User: The target is a T9SS type A sorting domain-containing protein from Nitrosopumilales, and the binder is an antibody Fv. Residues are numbered sequentially along each chain shown, with HC for heavy and LC for light.
Target sequence: MRSRSAVIEAQFDNDKLILSGAVYKTLSFSEDLFIDIFDQRGNLVNEVALKDGASGHFSKVISQPFSPGVYVAQLEYHDLIVTDFFSVN
Starting design: VH: EVQLVESGGGLVQPGGSLRLSCAASGFTFSKYWIHWVRQAPGKGLEWVASIFPEDGDTSYADSVKGRFTISADTSKNTAYLQMNSLRAEDTAVYYCARAKYIRFKPLGGPDLNFFAYWGQGTLVTVSS VL: DIQMTQSPSSLSASVGDRVTITCRASQSIDNRLAWYQQKPGKAPKLLIYSASILQSGVPSRFSGSRSGTDFTLTISSLQPEDFATYYCQQAYDPPYTFGQGTKVEIK

Predicted structure:
Amino acid sequence: MRSRSAVIEAQFDNDKLILSGAVYKTLSFSEDLFIDIFDQRGNLVNEVALKDGASGHFSKVISQPFSPGVYVAQLEYHDLIVTDFFSVN
Amino acid sequence: EVQLVESGGGLVQPGGSLRLSCAASGFTFSKYWIHWVRQAPGKGLEWVASIFPEDGDTSYADSVKGRFTISADTSKNTAYLQMNSLRAEDTAVYYCARAKYIRFKPLGGPDLNFFAYWGQGTLVTVSS
Amino acid sequence: DIQMTQSPSSLSASVGDRVTITCRASQSIDNRLAWYQQKPGKAPKLLIYSASILQSGVPSRFSGSRSGTDFTLTISSLQPEDFATYYCQQAYDPPYTFGQGTKVEIK
Repeated sequence: MRSRSAVIEAQFDNDKLILSGAVYKTLSFSEDLFIDIFDQRGNLVNEVALKDGASGHFSKVISQPFSPGVYVAQLEYHDLIVTDFFSVN
Repeated sequence: EVQLVESGGGLVQPGGSLRLSCAASGFTFSKYWIHWVRQAPGKGLEWVASIFPEDGDTSYADSVKGRFTISADTSKNTAYLQMNSLRAEDTAVYYCARAKYIRFKPLGGPDLNFFAYWGQGTLVTVSS
Repeated sequence: DIQMTQSPSSLSASVGDRVTITCRASQSIDNRLAWYQQKPGKAPKLLIYSASILQSGVPSRFSGSRSGTDFTLTISSLQPEDFATYYCQQAYDPPYTFGQGTKVEIK
């Protein structure tokens, strides 16, 4: 039984952050959707646009430097927040 | 579309009281920090007070603490600023602003309060 | 309280000029710095958040950078609509203090 409007997965591998998931289409908007990356102090350290209010599956690769620590990737969709955590060693 | 509309400004004598309203629409009101920011004529911006409507968490600038009270009515999607013991230095345009992000702190830390949406402002004049 | 020291307080420039405005925090604020544009009689408009991230709809000629507690707003090629007052704001701890503003005027 599916109860989610979107899902996100974040994996840090080989010094790159891989963001993947899906946005299940309920309405096309002119607004962009964003994935926000927060560090463990709550700072927003990156923001990735999902162009054209993306529907369906996505995969994004982020090659920016990350300091060691725990991070959260967050997608906001129709007032729903979905998150996944990743660690950098 | 996110909208914030301030009302309640006007002329008041020193020591008087005034209540400002900020009517909000286009977003889930209870999930965002709401702020009052003021600007004295010809001067810069000064943060005044904030509220998180879901739980009533508040904070105030020292210049207004004890005199001003921020509140919210989630059934009306409206924030309020009750201003008592008004002084000449409180003369300003008062803006209502919404934070960019829903409050969400899975890792702790301070809330992110970038003022992404602003109302048109309402003028408060405190004069004898 | 965190003091935000903004400079210059005013500047005159021509269309096409590169304009740089700076803001210094009195303590570390991580990247929790925003820039706003305000035109006379209007509310401020968010330009940059988290020191360097451009708000949606803001032209790419605007950019922000950070070096320690020093923050810079740059307009790479000033346009007629960019004549305004600019404010920095720290979003680290209340009170959420602003710089005193920089008025950018046409030469």
Where does the binder sit?

Reply: On a strand-rich face of the target, with F38, V72, I81 and F85 as nonpolar ground, E47 and E76 as acidic points, and a loop at R41 to L44. The long CDR-H3 covers the strands, while the light chain holds the loop. Structures and binding outcomes here are all model outputs; nothing has been measured.

User: The first step is HC Y32N/LC D30N. Y32, in CDR-H1, hydrogen-bonds E76; D30, in CDR-L1, forms a salt bridge with R41 and also hydrogen-bonds and packs against N43. What verdict would you predict for binding the target?

Reply: Unfavourable; predicted binding goes down by a large margin, and the baseline stays. The model finds no reliable pose for the variant, so its new contacts can't be read. A likely factor is charge: neutral N30 can't form a salt bridge with R41.

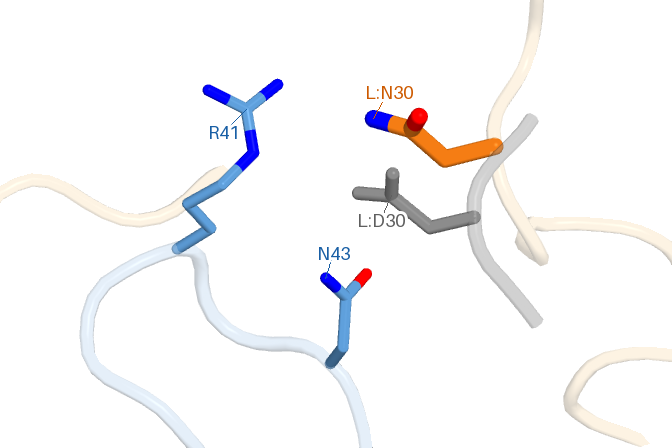
Close-up of LC D30N near target residues R41 and N43, with the old side chain in gray, the new one in orange and the target in blue. The close-ups each come from a single predicted structure, whose polar contacts are dashed; the description keeps to bonds found in a majority of the models.

User: Next, LC R32E/Y92W. R32, in CDR-L1, hydrogen-bonds the backbone of R41 and G42 as well as N43; Y92, in CDR-L3, only grazes R41. Would predicted binding suffer?

Reply: Yes, it would suffer badly in the model, so the baseline is kept. Again the pose is unreliable. R32E reverses a charge at a residue with several contacts, which probably matters more than swapping one aromatic for another, though the step doesn't separate them.

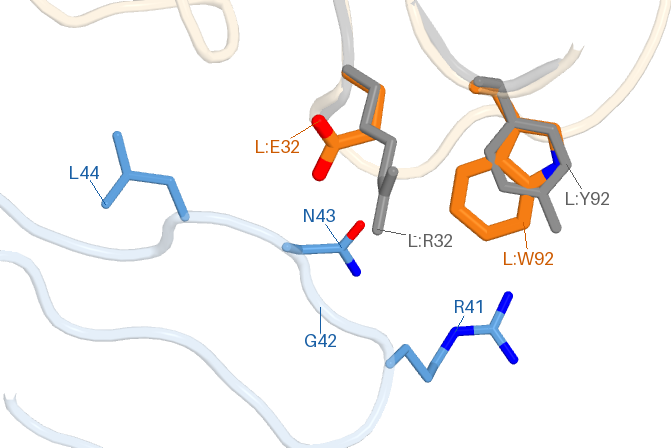
LC R32E/Y92W, laid onto the earlier design's pose, beside target residues R41, G42, N43 and L44.

User: What about HC G108N/LC D30E? G108, in CDR-H3, has slight contact with G42, and D30 has its salt bridge to R41. Is this variant predicted to be a weaker or stronger partner?

Reply: Weaker, it appears, and by a lot; the baseline is unchanged. No dependable pose emerges. E30 keeps the negative charge but is longer, so charge alone may not be enough here. The added side chain at 108 could equally be to blame.

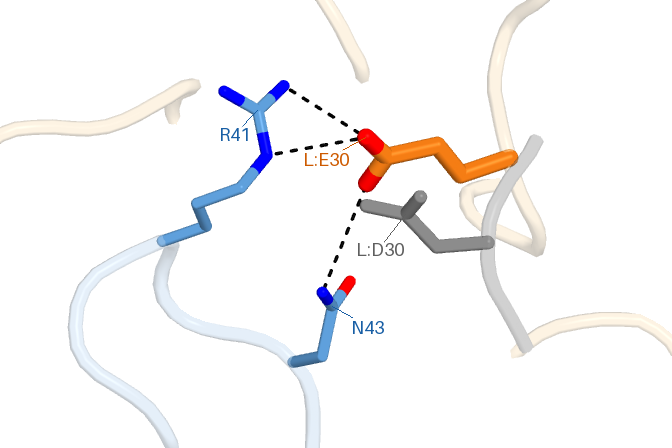
LC D30E near target residues R41 and N43.

User: Now LC N31D/I53L. N31, in CDR-L1, hydrogen-bonds the backbone of L44; I53, in CDR-L2, packs on L44, N46 and E47. Does this sacrifice predicted strength?

Reply: Yes, some predicted strength is sacrificed, and the baseline holds. The new contacts can't be read with confidence. N31D adds a negative charge, whereas I53L stays nonpolar and similar in size, so the charge is the likelier problem, but that is only an inference.

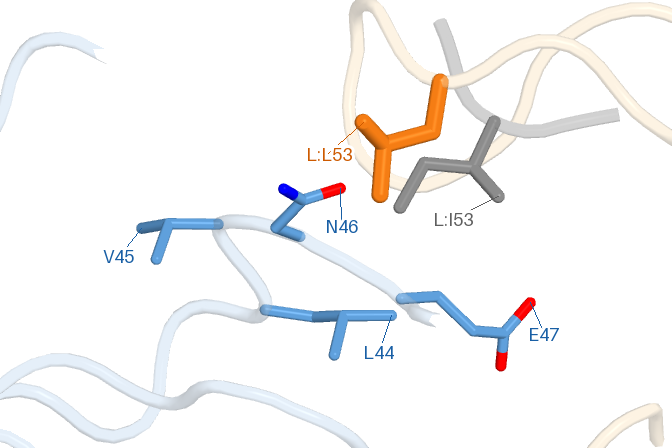
LC I53L near target residues L44, V45, N46 and E47.

User: I'm planning to introduce HC Y101I/F104L, both in CDR-H3. Y101 packs on D36 and L44 and hydrogen-bonds E47; F104 packs on I81. What happens to predicted binding?

Reply: It decreases sharply, so neither mutation is carried forward. The variant has no trustworthy pose. Both replacements are nonpolar but lack an aromatic ring, and I101 also has no hydroxyl with which to replace the bond to E47.

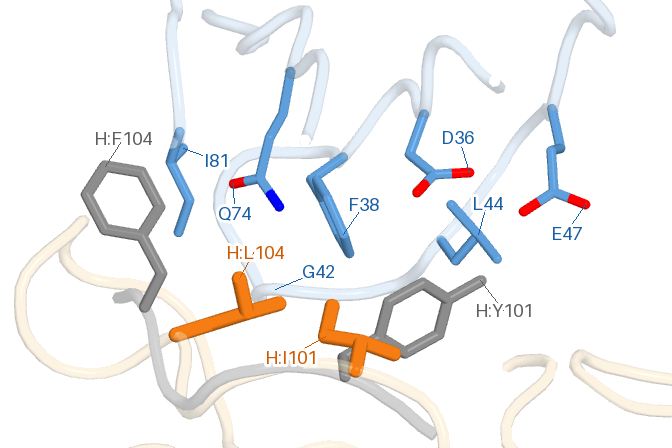
HC Y101I/F104L, laid onto the earlier design's pose, with target residues including L44, E47, Q74 and I81.

User: Consider HC I102V/L112Y, also in CDR-H3. I102 packs on E76 and I81, and L112 packs on F38. What verdict would you predict?

Reply: Unfavourable; predicted binding goes down, and the baseline remains. The pose is too uncertain to show new contacts. V102 is smaller, so it may cover I81 less well, while Y112 is bulkier and more polar than leucine. Either could contribute.

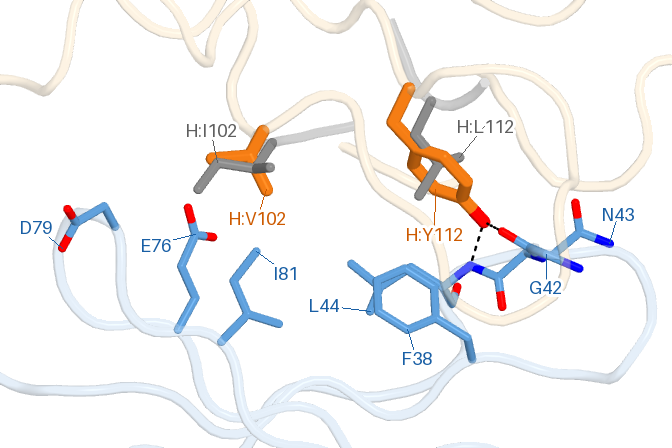
HC I102V/L112Y near target residues including F38, L44, E76 and I81.

User: If HC Y32R/LC D30L were made, would predicted binding suffer? Y32 hydrogen-bonds E76, and D30 pairs with R41 and N43.

Reply: Yes, heavily, and the baseline stands. There is no reliable pose to compare. R32 has a charge that could suit E76, but nonpolar L30 gives up the one that matched R41, which is a plausible cause of the loss.

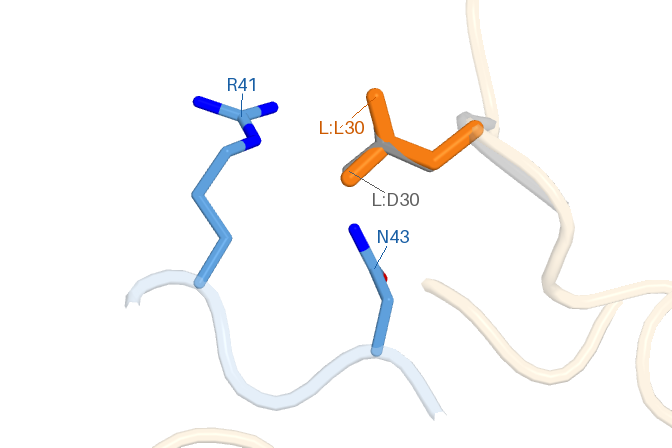
LC D30L, laid onto the earlier design's pose, near target residues R41 and N43.

User: Then HC L107F/LC D30G. L107, in CDR-H3, packs on Q40 and F85; D30 has its usual contacts with R41 and N43. Weaker or stronger, by prediction?

Reply: Much weaker, it appears, so the baseline is kept. The model again gives no firm pose. G30 has no side chain to meet R41 or N43, a likely cost; the effect of F107 can't be judged from this pairing.

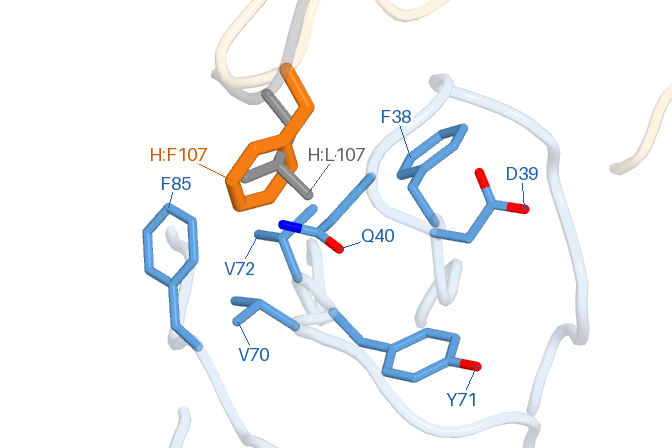
HC L107F near target residues including D39, Q40, V72 and F85.

User: Try HC I102R/L107F. I102 packs on E76 and I81, and L107 on Q40 and F85. Does this sacrifice predicted strength?

Reply: No, predicted strength improves, and both mutations enter the baseline. R102 still packs on E76 and I81, and adds a salt bridge to E76 and a hydrogen bond to the backbone of H78. F107 spreads over D39, Q40, V70, Y71, V72 and F85, probably because its ring is larger. The gain belongs to the pair, but F107 is evidently tolerable, which makes D30G the likelier fault in the previous step.

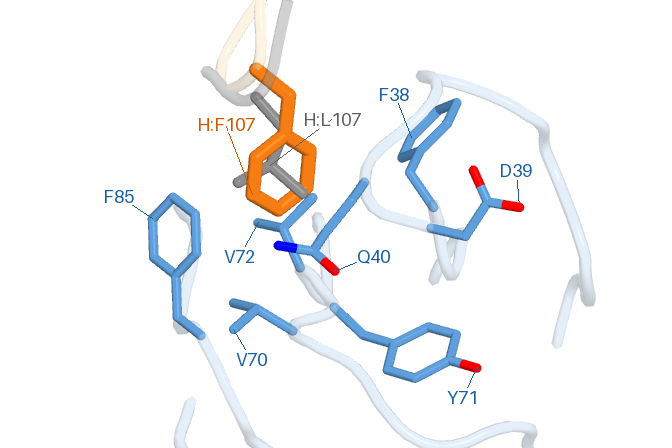
HC L107F near target residues including D39, Q40, Y71, V72 and F85, from the variant that also has I102R.

User: I'm planning to introduce HC R102K/LC R32T. R102 has the contacts you just described; LC R32 bonds to the R41 and G42 backbone and to N43. What happens to predicted binding?

Reply: It decreases by a large margin, and the baseline keeps both arginines. K102 retains the salt bridge to E76 but loses the packing and the bond to H78. T32 barely reaches N43, and LC I53 no longer packs on E47. Shorter T32 probably can't span the loop as arginine does.

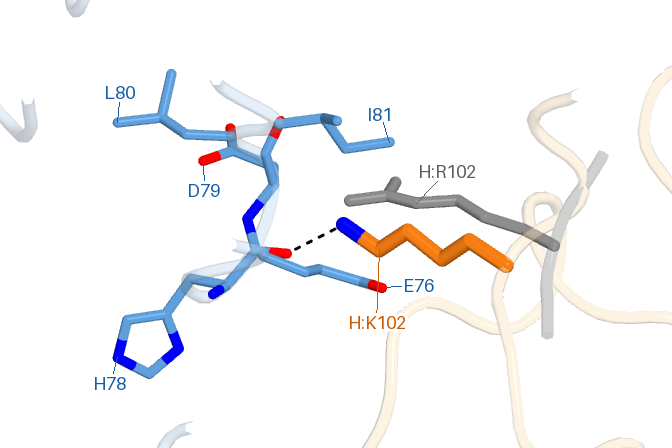
HC R102K near target residues including E76, H78 and I81.

User: Next is HC K31Y/A116D. K31, in CDR-H1, and A116, in CDR-H3, have no steady target contact. What verdict would you predict?

Reply: Favourable; predicted binding goes up, and both mutations join the baseline. The pose shifts. Y31 packs on H78, T28 packs on and hydrogen-bonds H78, and K100 forms a salt bridge with E47. In exchange, Y101 loses L44 and E47, and R102 loses E76. Aromatic Y31 may favor this new arrangement; D116 still makes no steady target contact.

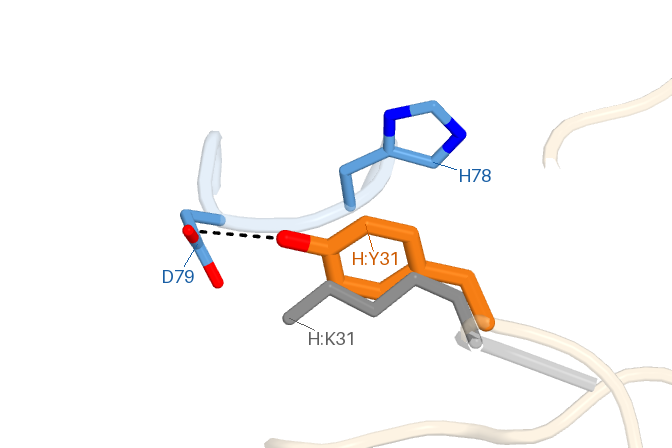
HC K31Y near target residues H78 and D79, with the old binder laid onto the new pose.

User: Would predicted binding suffer from HC Y31S/LC Y49F? Y31 packs on H78. Y49, a light-chain framework residue, packs on L44 and E47 and hydrogen-bonds E47.

Reply: Yes, it would suffer, so the baseline stays. S31 makes no steady contact, T28 loses H78, and the pose shifts so that Y101 regains L44 and E47, and R102 regains E76. F49 packs only on L44; without a hydroxyl, it can't replace the hydrogen bond to E47. The two losses can't be weighed separately.

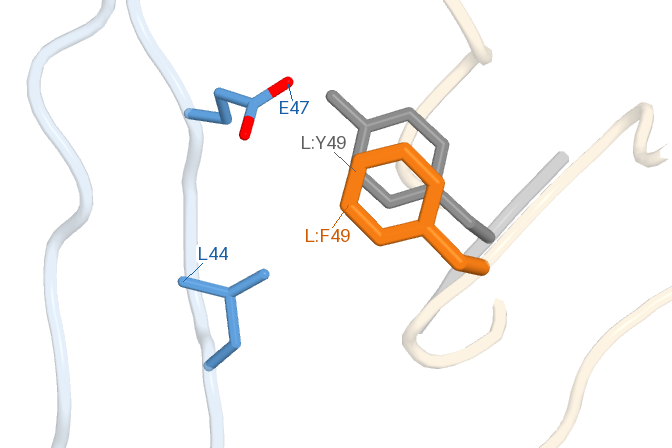
LC Y49F near target residues L44 and E47.

User: Take HC F27Y/N113S. F27, in CDR-H1, packs on E31; N113, in CDR-H3, has no steady target contact. Is the variant predicted to be weaker or stronger?

Reply: Stronger, it appears, and both mutations are carried forward. The contacts don't explain why: Y27 touches E31 less than F27 does, and S113 makes no steady target contact either.

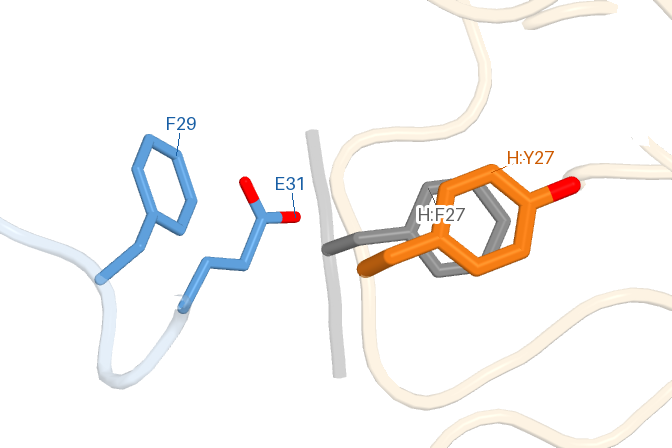
HC F27Y near target residues F29 and E31.

User: Does LC D30T/R32Y sacrifice predicted strength? D30 pairs with R41 and N43, and R32 hydrogen-bonds the R41 backbone and N43.

Reply: Yes, strength is sacrificed in the prediction, and the baseline is unchanged. T30 keeps a hydrogen bond to N43, while Y32 bonds to the G42 backbone and packs on N43. HC F104 also loses its packing on T83. The loop is still touched, but uncharged T30 can't form the salt bridge to R41, a likely cost.

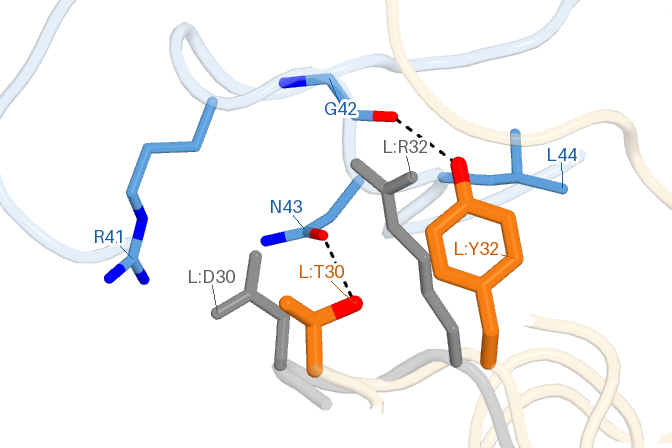
LC D30T/R32Y near target residues R41, G42, N43 and L44.

User: I'm planning to introduce HC Y31N/F107N. Y31 packs on H78; F107 packs on D39, Q40, Y71, V72 and F85. What happens to predicted binding?

Reply: It decreases sharply, and both aromatics stay in the baseline. N107 hydrogen-bonds the backbone of D39 and Q40 but no longer packs on Y71, V72 or F85, where a small polar side chain is probably a poor match. N31 has no steady contact, and the pose shifts, with T28 losing H78.

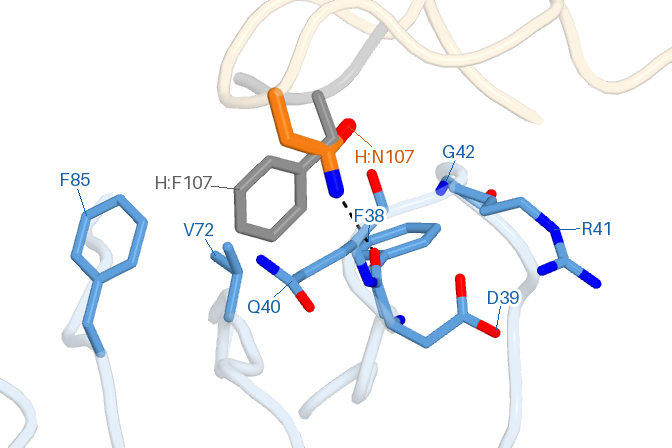
HC F107N near target residues including D39, Q40, V72 and F85.

User: What verdict would you predict for HC Y31M/LC Y49G? Y31 packs on H78, and Y49 packs on L44 and E47 and hydrogen-bonds E47.

Reply: Unfavourable; predicted binding goes down, and the baseline holds. M31 is nonpolar yet finds no steady contact, and the pose shifts as T28 loses H78. G49 has no side chain to cover L44 or reach E47, which probably adds to the loss.

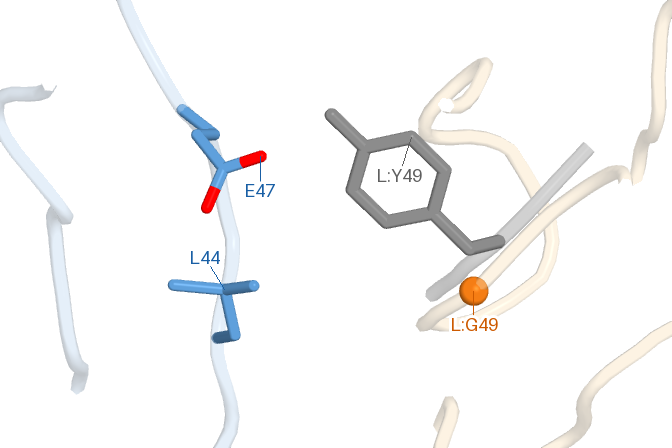
LC Y49G near target residues L44 and E47.

User: And HC Y31H/G108Y? Y31 packs on H78, and G108 has slight contact with G42. Would predicted binding suffer?

Reply: Yes, severely, so the baseline stays. H31 only brushes D79, and Y108 makes no steady contact. The pose shifts: T28 loses H78 and K100 loses its salt bridge to E47, though Y101 regains L44 and E47. An aromatic ring at 31 may not be enough if it is smaller than tyrosine's, but Y108 could also be disruptive.

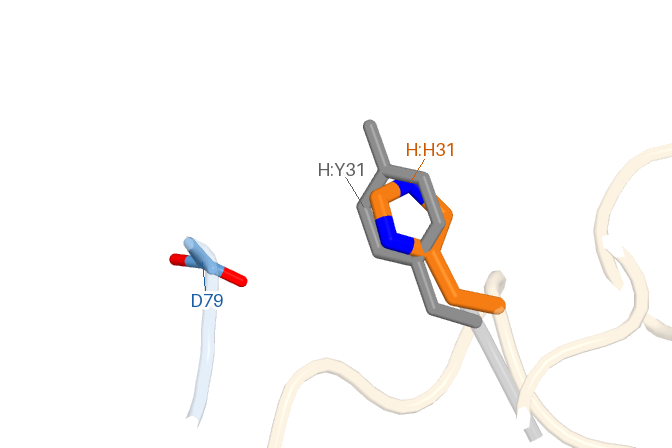
HC Y31H near target residue D79, with the old binder laid onto the new pose.

User: Which design does that leave as the overall best?

Reply: The baseline set by HC F27Y/N113S, which also carries K31Y, I102R, L107F and A116D. It is predicted to bind far better than the start.
Final design: VH: EVQLVESGGGLVQPGGSLRLSCAASGYTFSYYWIHWVRQAPGKGLEWVASIFPEDGDTSYADSVKGRFTISADTSKNTAYLQMNSLRAEDTAVYYCARAKYRRFKPFGGPDLSFFDYWGQGTLVTVSS VL: DIQMTQSPSSLSASVGDRVTITCRASQSIDNRLAWYQQKPGKAPKLLIYSASILQSGVPSRFSGSRSGTDFTLTISSLQPEDFATYYCQQAYDPPYTFGQGTKVEIK

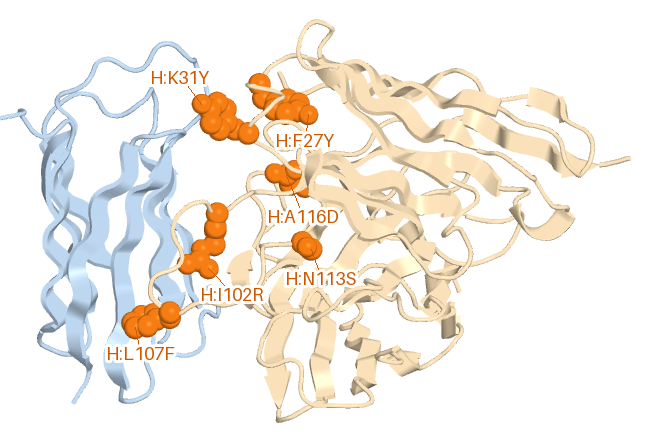
The whole final complex, with the target in pale blue, the binder in pale orange, and the side chains that differ from the start as orange spheres.

User: So what does this target want from a binder?

Reply: The predictions favor a light chain that grips the R41 to L44 loop with polar and charged groups. At LC 30, aspartate suits R41 and N43: N, E, L, G and T all accompany losses. At LC 32, arginine is preferred over E, T and Y. LC Y49 offers both a ring for L44 and a hydroxyl for E47, and F or G there coincides with weaker predictions. LC N31 and I53 are best left alone, on thinner evidence.

On the heavy chain, the strands favor a broad aromatic at 107, where F107 covers Y71, V72 and F85, and asparagine looks poor. F104 adds packing on I81 and T83. At 102, arginine appears in the improved designs, while V and K appear in weaker ones. At 31, tyrosine goes with contacts to H78 from both itself and T28; S, N, M and H all lose that arrangement. Side chains added at G108 also accompany losses.

So avoid removing the charge facing R41, shrinking the aromatics or putting small polar groups over the nonpolar strands. Most of these mutations were tried in pairs, so each single-position lesson remains an inference. The benefit seen with F27Y/N113S has no clear contact-based explanation.